Interviewer: Exposed leucines and valines lie beside a stretch of charged side chains, and one small binder has to suit both. The target is an AraC-type DNA-binding protein from Asanoa hainanensis.

Its sequence is: MESADQYSPDDAKGLAQVLVDLVVSVLAQFDAASDAQHRLLHLKALDFIENHLTDPGLTPEGVAAAQSVSLRYLQMLFREQGWTIAGLIRQRRLERCRRELCEDTFRRRSVAAIGARWGFGDAAAFSRAFKRAFGTPPGEYRQRHATR

The starting 75-residue minibinder is: SILFDKAKQLIKVLRKFIDSLPDSDELKKYKKQLREDKDELEELVEEGSDDNKKPIVEIFKKVFDVYIPIFIPIN

Computed backbone of the complex, before any changes:
Amino acid sequence: MESADQYSPDDAKGLAQVLVDLVVSVLAQFDAASDAQHRLLHLKALDFIENHLTDPGLTPEGVAAAQSVSLRYLQMLFREQGWTIAGLIRQRRLERCRRELCEDTFRRRSVAAIGARWGFGDAAAFSRAFKRAFGTPPGEYRQRHATR
Amino acid sequence: SILFDKAKQLIKVLRKFIDSLPDSDELKKYKKQLREDKDELEELVEEGSDDNKKPIVEIFKKVFDVYIPIFIPIN
Repeated sequence: MESADQYSPDDAKGLAQVLVDLVVSVLAQFDAASDAQHRLLHLKALDFIENHLTDPGLTPEGVAAAQSVSLRYLQMLFREQGWTIAGLIRQRRLERCRRELCEDTFRRRSVAAIGARWGFGDAAAFSRAFKRAFGTPPGEYRQRHATR
Repeated sequence: SILFDKAKQLIKVLRKFIDSLPDSDELKKYKKQLREDKDELEELVEEGSDDNKKPIVEIFKKVFDVYIPIFIPIN
């Protein structure tokens, strides 16, 4: 349990979580609109995905279990936003790859190594998925957008 | 009532949350608006009337719909 009197980056995250939980509990109890509960559940699922992107065991089933809801219900919420859960996991992994491709710290890593770090074991498949998502192959993307 | 107790908790959490936010020109307007809504919530709770329950719930809803997306982005 985190101390309420300490304001580190982790404590700021804890305070935000307390705020969200408090607001959602009140709206669930005192507001007829279920939209707030759906938005919170979607946001919590997104946060879980973001924090587990490198975990090869990350699956839509695991995301739903972590939120204590059925996969069918969570998938319905994601489809309302235009996504499958699996598709969103892939998109978020591609975004992390894109970010690392633009950082000087990772300049010497191969494109394939960056893809593999985020769960793309097939370099050709990674390149095609990246191009589909961002319009250019990852090597070309790095050349165009690298610092300096 | 339970709602008024939760509103008191929100006031305490919001006070700490606002203090934790950076002082930037970009966020200054939203911090001011959030502080004003917190002050309104304090007034509604202090009055304690059952007629204030609806406005209290609307402030909770505004925190969820307006301020959380601004200050607590997930993506």

How do they meet?

Designer: Every structure and binding effect here is a computed estimate, not a measurement. The binder's first and third helices cover the target's greasy stretch from L15 to F30, while binder K61 and D65 form salt bridges with target D31 and R39.

Interviewer: The first candidate carries L3M, K6I, L10Y and S20V. True or false: it binds about as well as the start?

Designer: False; it is predicted to bind worse. Originally, L3, K6 and L10 in the first helix rest against target L22, V26 and F30. The variant has no reliable placement, so contacts cannot explain the loss.

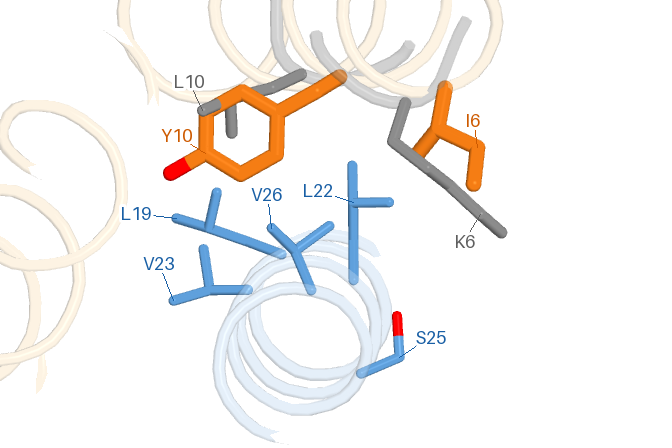
K6I and L10Y are overlaid on the earlier pose near target L22 and V26, with old side chains gray, new ones orange and target residues blue. Only one of the repeated predictions is pictured each time, with dashes for its possible hydrogen bonds; the description keeps to bonds found in a majority of the models.

Interviewer: What happens to binding with V57T, K61E, D65N and I68M?

Designer: Predicted binding falls sharply, and the pose is uncertain. Reversing K61's charge and neutralizing D65 presumably sacrifices their salt bridges, though neither mutation is tested alone.

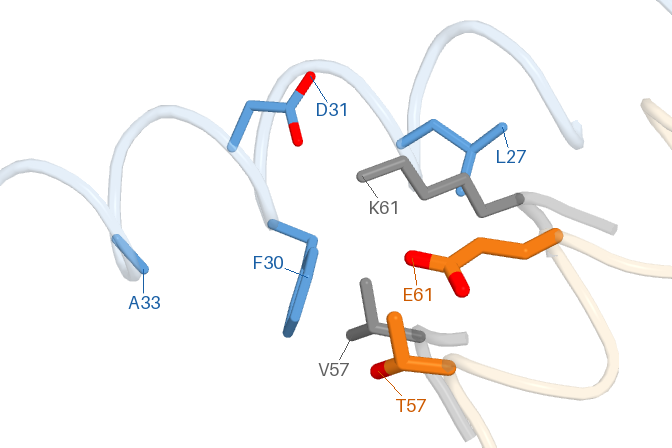
K61E and V57T are shown near target L27, F30 and D31.

Interviewer: Does I2L with F60R lose affinity?

Designer: Yes, a large loss is predicted, again without a dependable pose. Binder F60 lies on target V23, V26 and L27, where arginine would probably bury an unpaired charge.

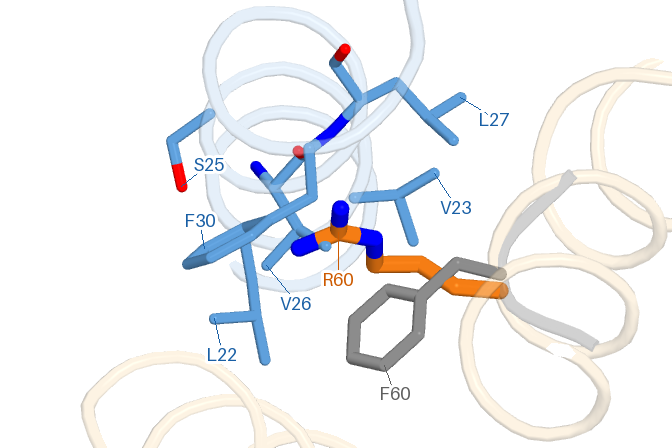
F60R is overlaid on the earlier pose beside target V23, V26 and L27.

Interviewer: Should V13I, F17Y, P69K and F71Y count as a gain of binding?

Designer: Yes, a large predicted gain, making this the best design so far. I13 adds target L15 to its contacts, and Y17 extends from target L19 to L15 and A16. Where F71 has no stable contact, Y71 lies against target L43, L46 and E50 and hydrogen-bonds to D47. A ring with a hydroxyl plausibly suits that greasy-to-polar boundary. K69 only grazes target Q81. The pose also shifts, so the credit belongs to the set.

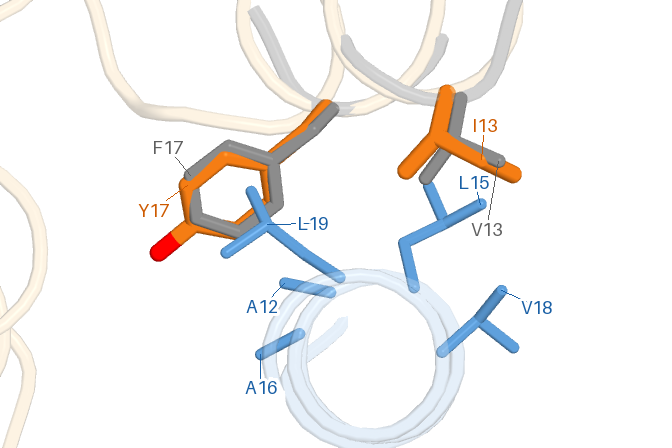
V13I and F17Y are shown near target L15, A16 and L19, with the old binder overlaid on the new pose.

Interviewer: Adding S20A and P73V leaves binding about equal. True or false?

Designer: False; modelled binding improves, and both carry forward. A20 touches target A12, as serine does. P73 only brushes target R99, whereas V73 makes a backbone hydrogen bond to it, perhaps because removing proline frees the backbone.

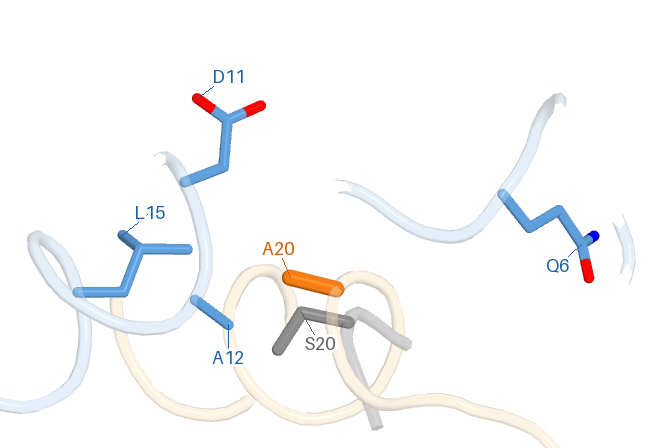
S20A is shown beside target A12 and L15.

Interviewer: What do D65Y and N75W do to binding?

Designer: It is expected to drop steeply. Y65 touches target R39 but cannot form the salt bridge. The binder's terminal N75 rests on target E50 and makes backbone hydrogen bonds with R92, R96 and R99; tryptophan keeps none of this, possibly because of its bulk.

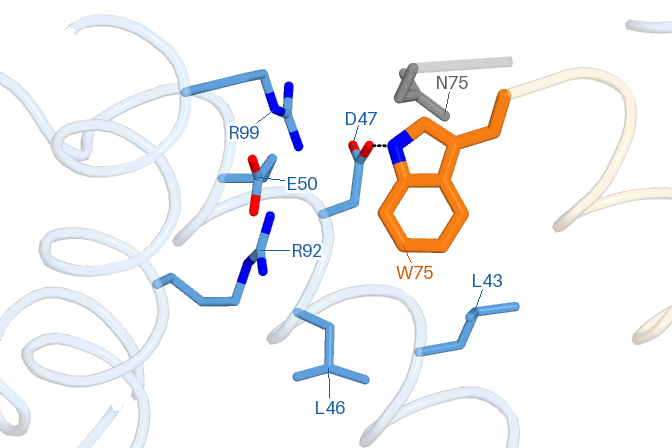
N75W is shown near target E50, R92 and R99.

Interviewer: Do K16L, S24I, P55R and I68L cost affinity?

Designer: No, predicted affinity rises, and this becomes the best design so far. L16 keeps the contact with target L15, offering an uncharged partner that may suit it better. Binder residue 68 trades target L46 and Q81 for H42 while retaining L43. I24 and R55, like their predecessors, make no lasting contact, so any contribution from them is unexplained.

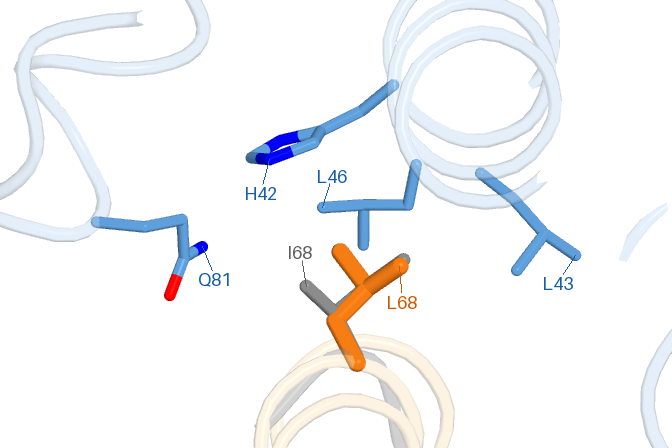
I68L is shown among target H42, L43, L46 and Q81.

Interviewer: Is the candidate with Q9S, L10A, F60V and L68I a gain?

Designer: No, computed binding weakens. A10 barely reaches target L22, which L10 covers, although S9 now meets it. V60 retains target V23 and V26 and adds L27, while I68 swaps H42 for L46. The smaller side chains may fill the interface less well.

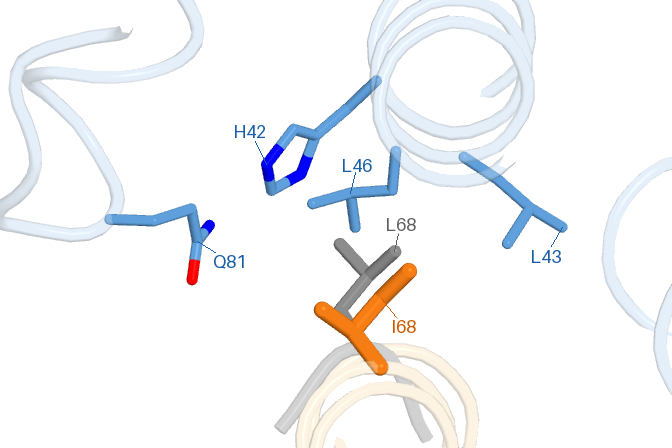
L68I is shown near target H42, L43 and L46.

Interviewer: True or false: Q9M, L14Y, K61R and N75R together match the best design so far?

Designer: False; predicted binding is much worse. R61 bridges to target D31 instead of D35, K61's current partner, and sits near target R39. R75 gains a salt bridge with target E50, but approaches R96 and loses the backbone bonds to R92 and R96. Repulsion between positive charges may outweigh the new pairings.

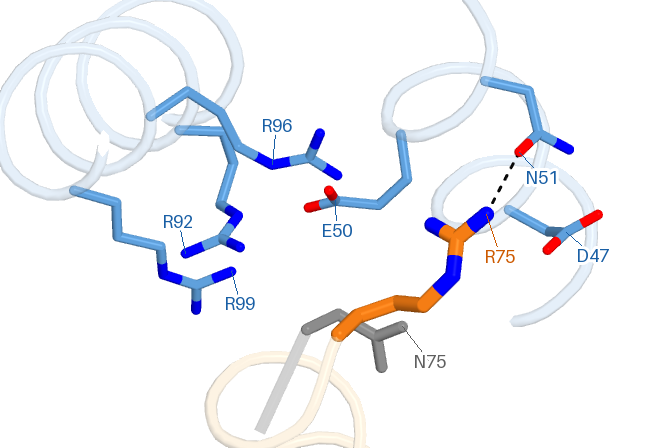
N75R is shown near target E50, R92, R96 and R99.

Interviewer: Where does binding go with I2Y, L16M, D65Q and Y71N?

Designer: Far down, in the prediction. Q65 loses the salt bridge with target R39. N71 still hydrogen-bonds to target D47 and adds N51, but no longer covers L43 and L46, suggesting that polar contacts cannot replace the ring. Y2 and M16 keep their predecessors' partners.

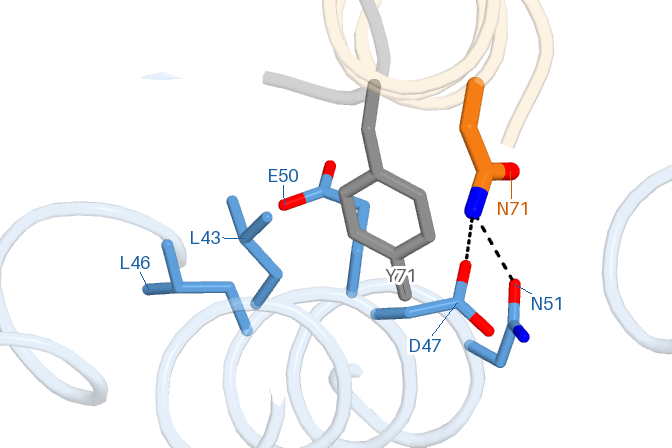
Y71N is shown beside target L43, L46, D47 and N51.

Interviewer: Is affinity lost with K6M and F64A?

Designer: Yes, the computed loss is large. Binder F64 nestles among target V20, V23, R39 and L43; alanine scarcely reaches that patch and probably leaves a hollow. M6 also gives up target L22 while keeping V26.

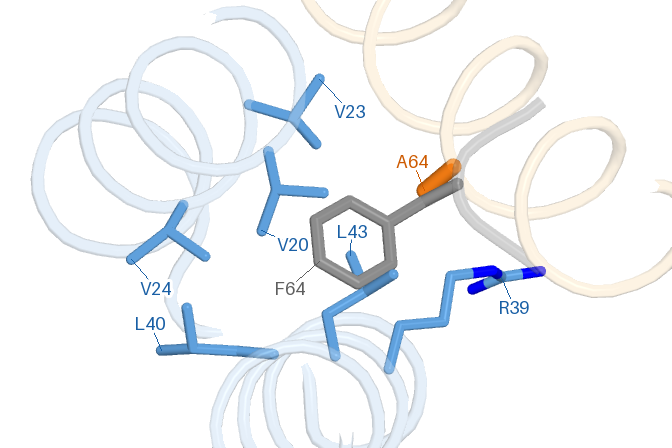
F64A is shown among target V20, V23, R39 and L43.

Interviewer: Should Q9M with F60M be considered a gain?

Designer: No, predicted binding is about unchanged, and neither is kept. M9 meets target L22 more fully than glutamine does. M60 covers target V23 and V26 just as phenylalanine does, so an aromatic ring appears optional there.

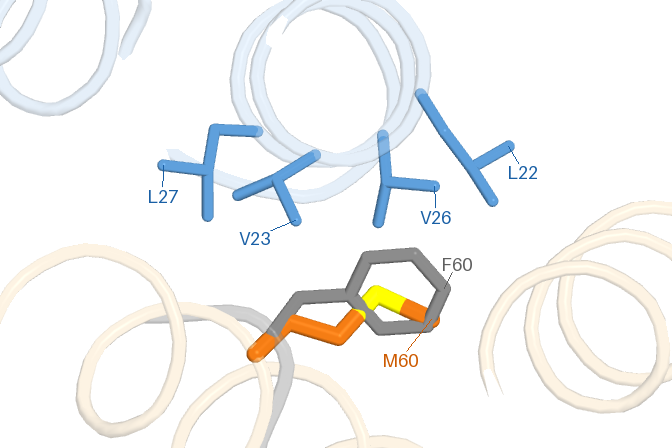
F60M is shown beside target V23 and V26.

Interviewer: Suppose I claim that I74E and N75Y make no difference. True or false?

Designer: False; weaker binding is predicted. Y75 keeps target E50 and R99 and hydrogen-bonds to N51, but loses the backbone bonds to R92 and R96, a plausible cause. E74, like isoleucine, only skims target R99, forming no salt bridge.

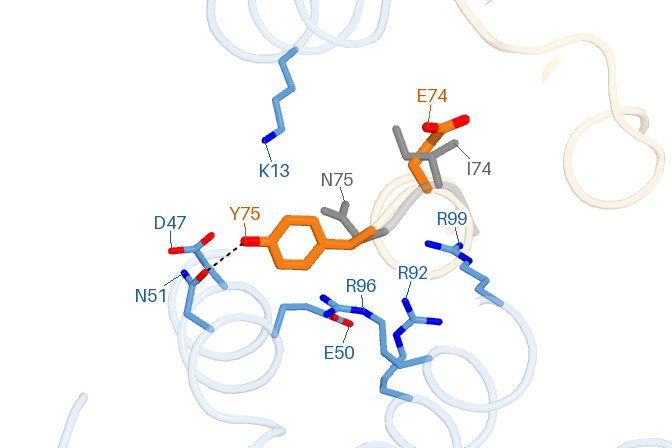
N75Y and I74E are shown near target E50, R92, R96 and R99.

Interviewer: What happens with K6F, K61Y, I72Q and I74E?

Designer: Modelled binding declines greatly. Y61 hydrogen-bonds to target D31 but forfeits the D35 salt bridge. Binder I72 sits against target L46, W83 and L88, whereas polar glutamine leaves that greasy cluster for E50 and R92. F6 adds target F30, apparently too little compensation.

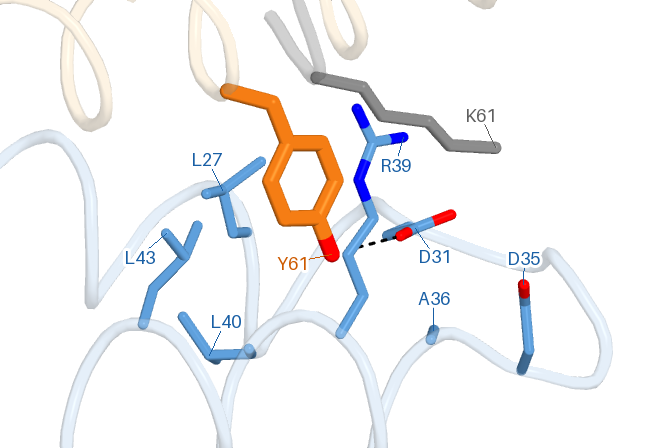
K61Y is shown near target L27, D31, D35 and R39.

Interviewer: Does the L68V and Y71N candidate lose affinity?

Designer: Yes, a great deal, by prediction. V68 loses target L43 and only brushes H42 and L46. N71 barely meets target L43 and lacks tyrosine's hydrogen bond to D47. Both replacements seem too short for this helix face.

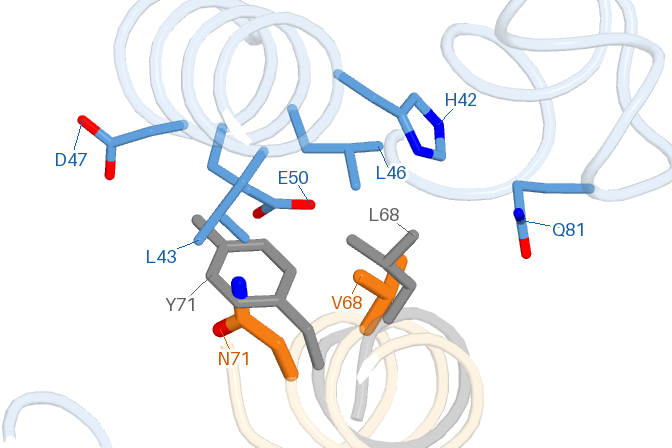
Y71N and L68V are shown near target H42, L43, L46 and D47.

Interviewer: Would you call P22A, L68I, K69P and I74V a gain of binding?

Designer: No, a heavy loss is expected. I68 leaves target H42 and only grazes R39 and L43, the faint contacts of K69 and I74 vanish, and binder K61 loses its bridge to target D35. Proline may distort the third helix, although the starting design also has it there.

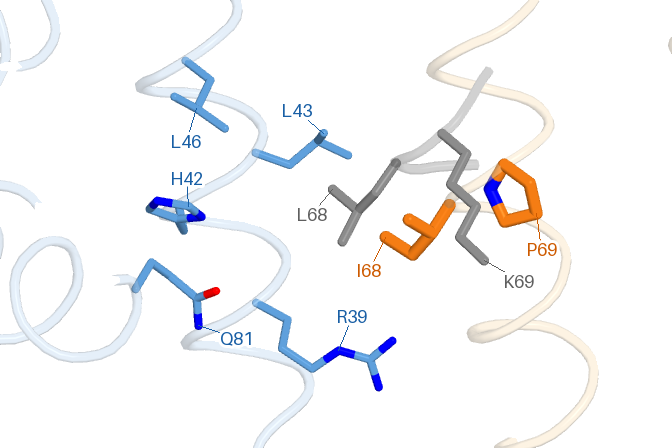
L68I and K69P are shown near target H42, L43 and Q81.

Interviewer: Which design comes out best overall?

Designer: The one combining V13I, K16L, F17Y, S20A, S24I, P55R, I68L, P69K, F71Y and P73V. It is predicted to bind far better than the start, with a confidently modelled interface.

Its sequence is: SILFDKAKQLIKILRLYIDALPDIDELKKYKKQLREDKDELEELVEEGSDDNKKRIVEIFKKVFDVYLKIYIVIN

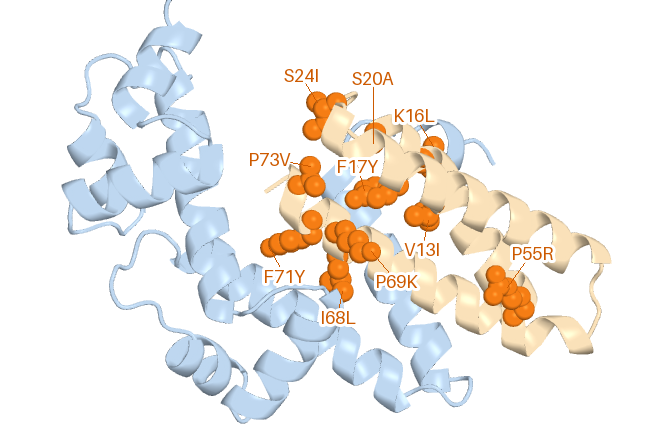
The whole final complex shows the target in pale blue and the binder in pale orange, with side chains that differ from the start as orange spheres.

Interviewer: So what does this target want from a binder?

Designer: The mutations come in groups, so single-position preferences are inferences. The predictions favor broad hydrophobic cover of target L15 to F30, using binder L10, I13, L16 and Y17, phenylalanine or methionine at 60, and a large ring at 64. Further along, they favor L68 against target H42 and L43, Y71 spanning the target's leucines and D47, and a greasy residue at 72 facing target W83 and L88.

For polar contacts, they favor binder K61 and D65 opposite target D35 and R39, with V73 and a compact N75 allowing backbone bonds to the target's arginines. They disfavor charge at binder position 60, shrinking 64, 68 or 71, breaking the salt bridges, and bulky or positive side chains at 75.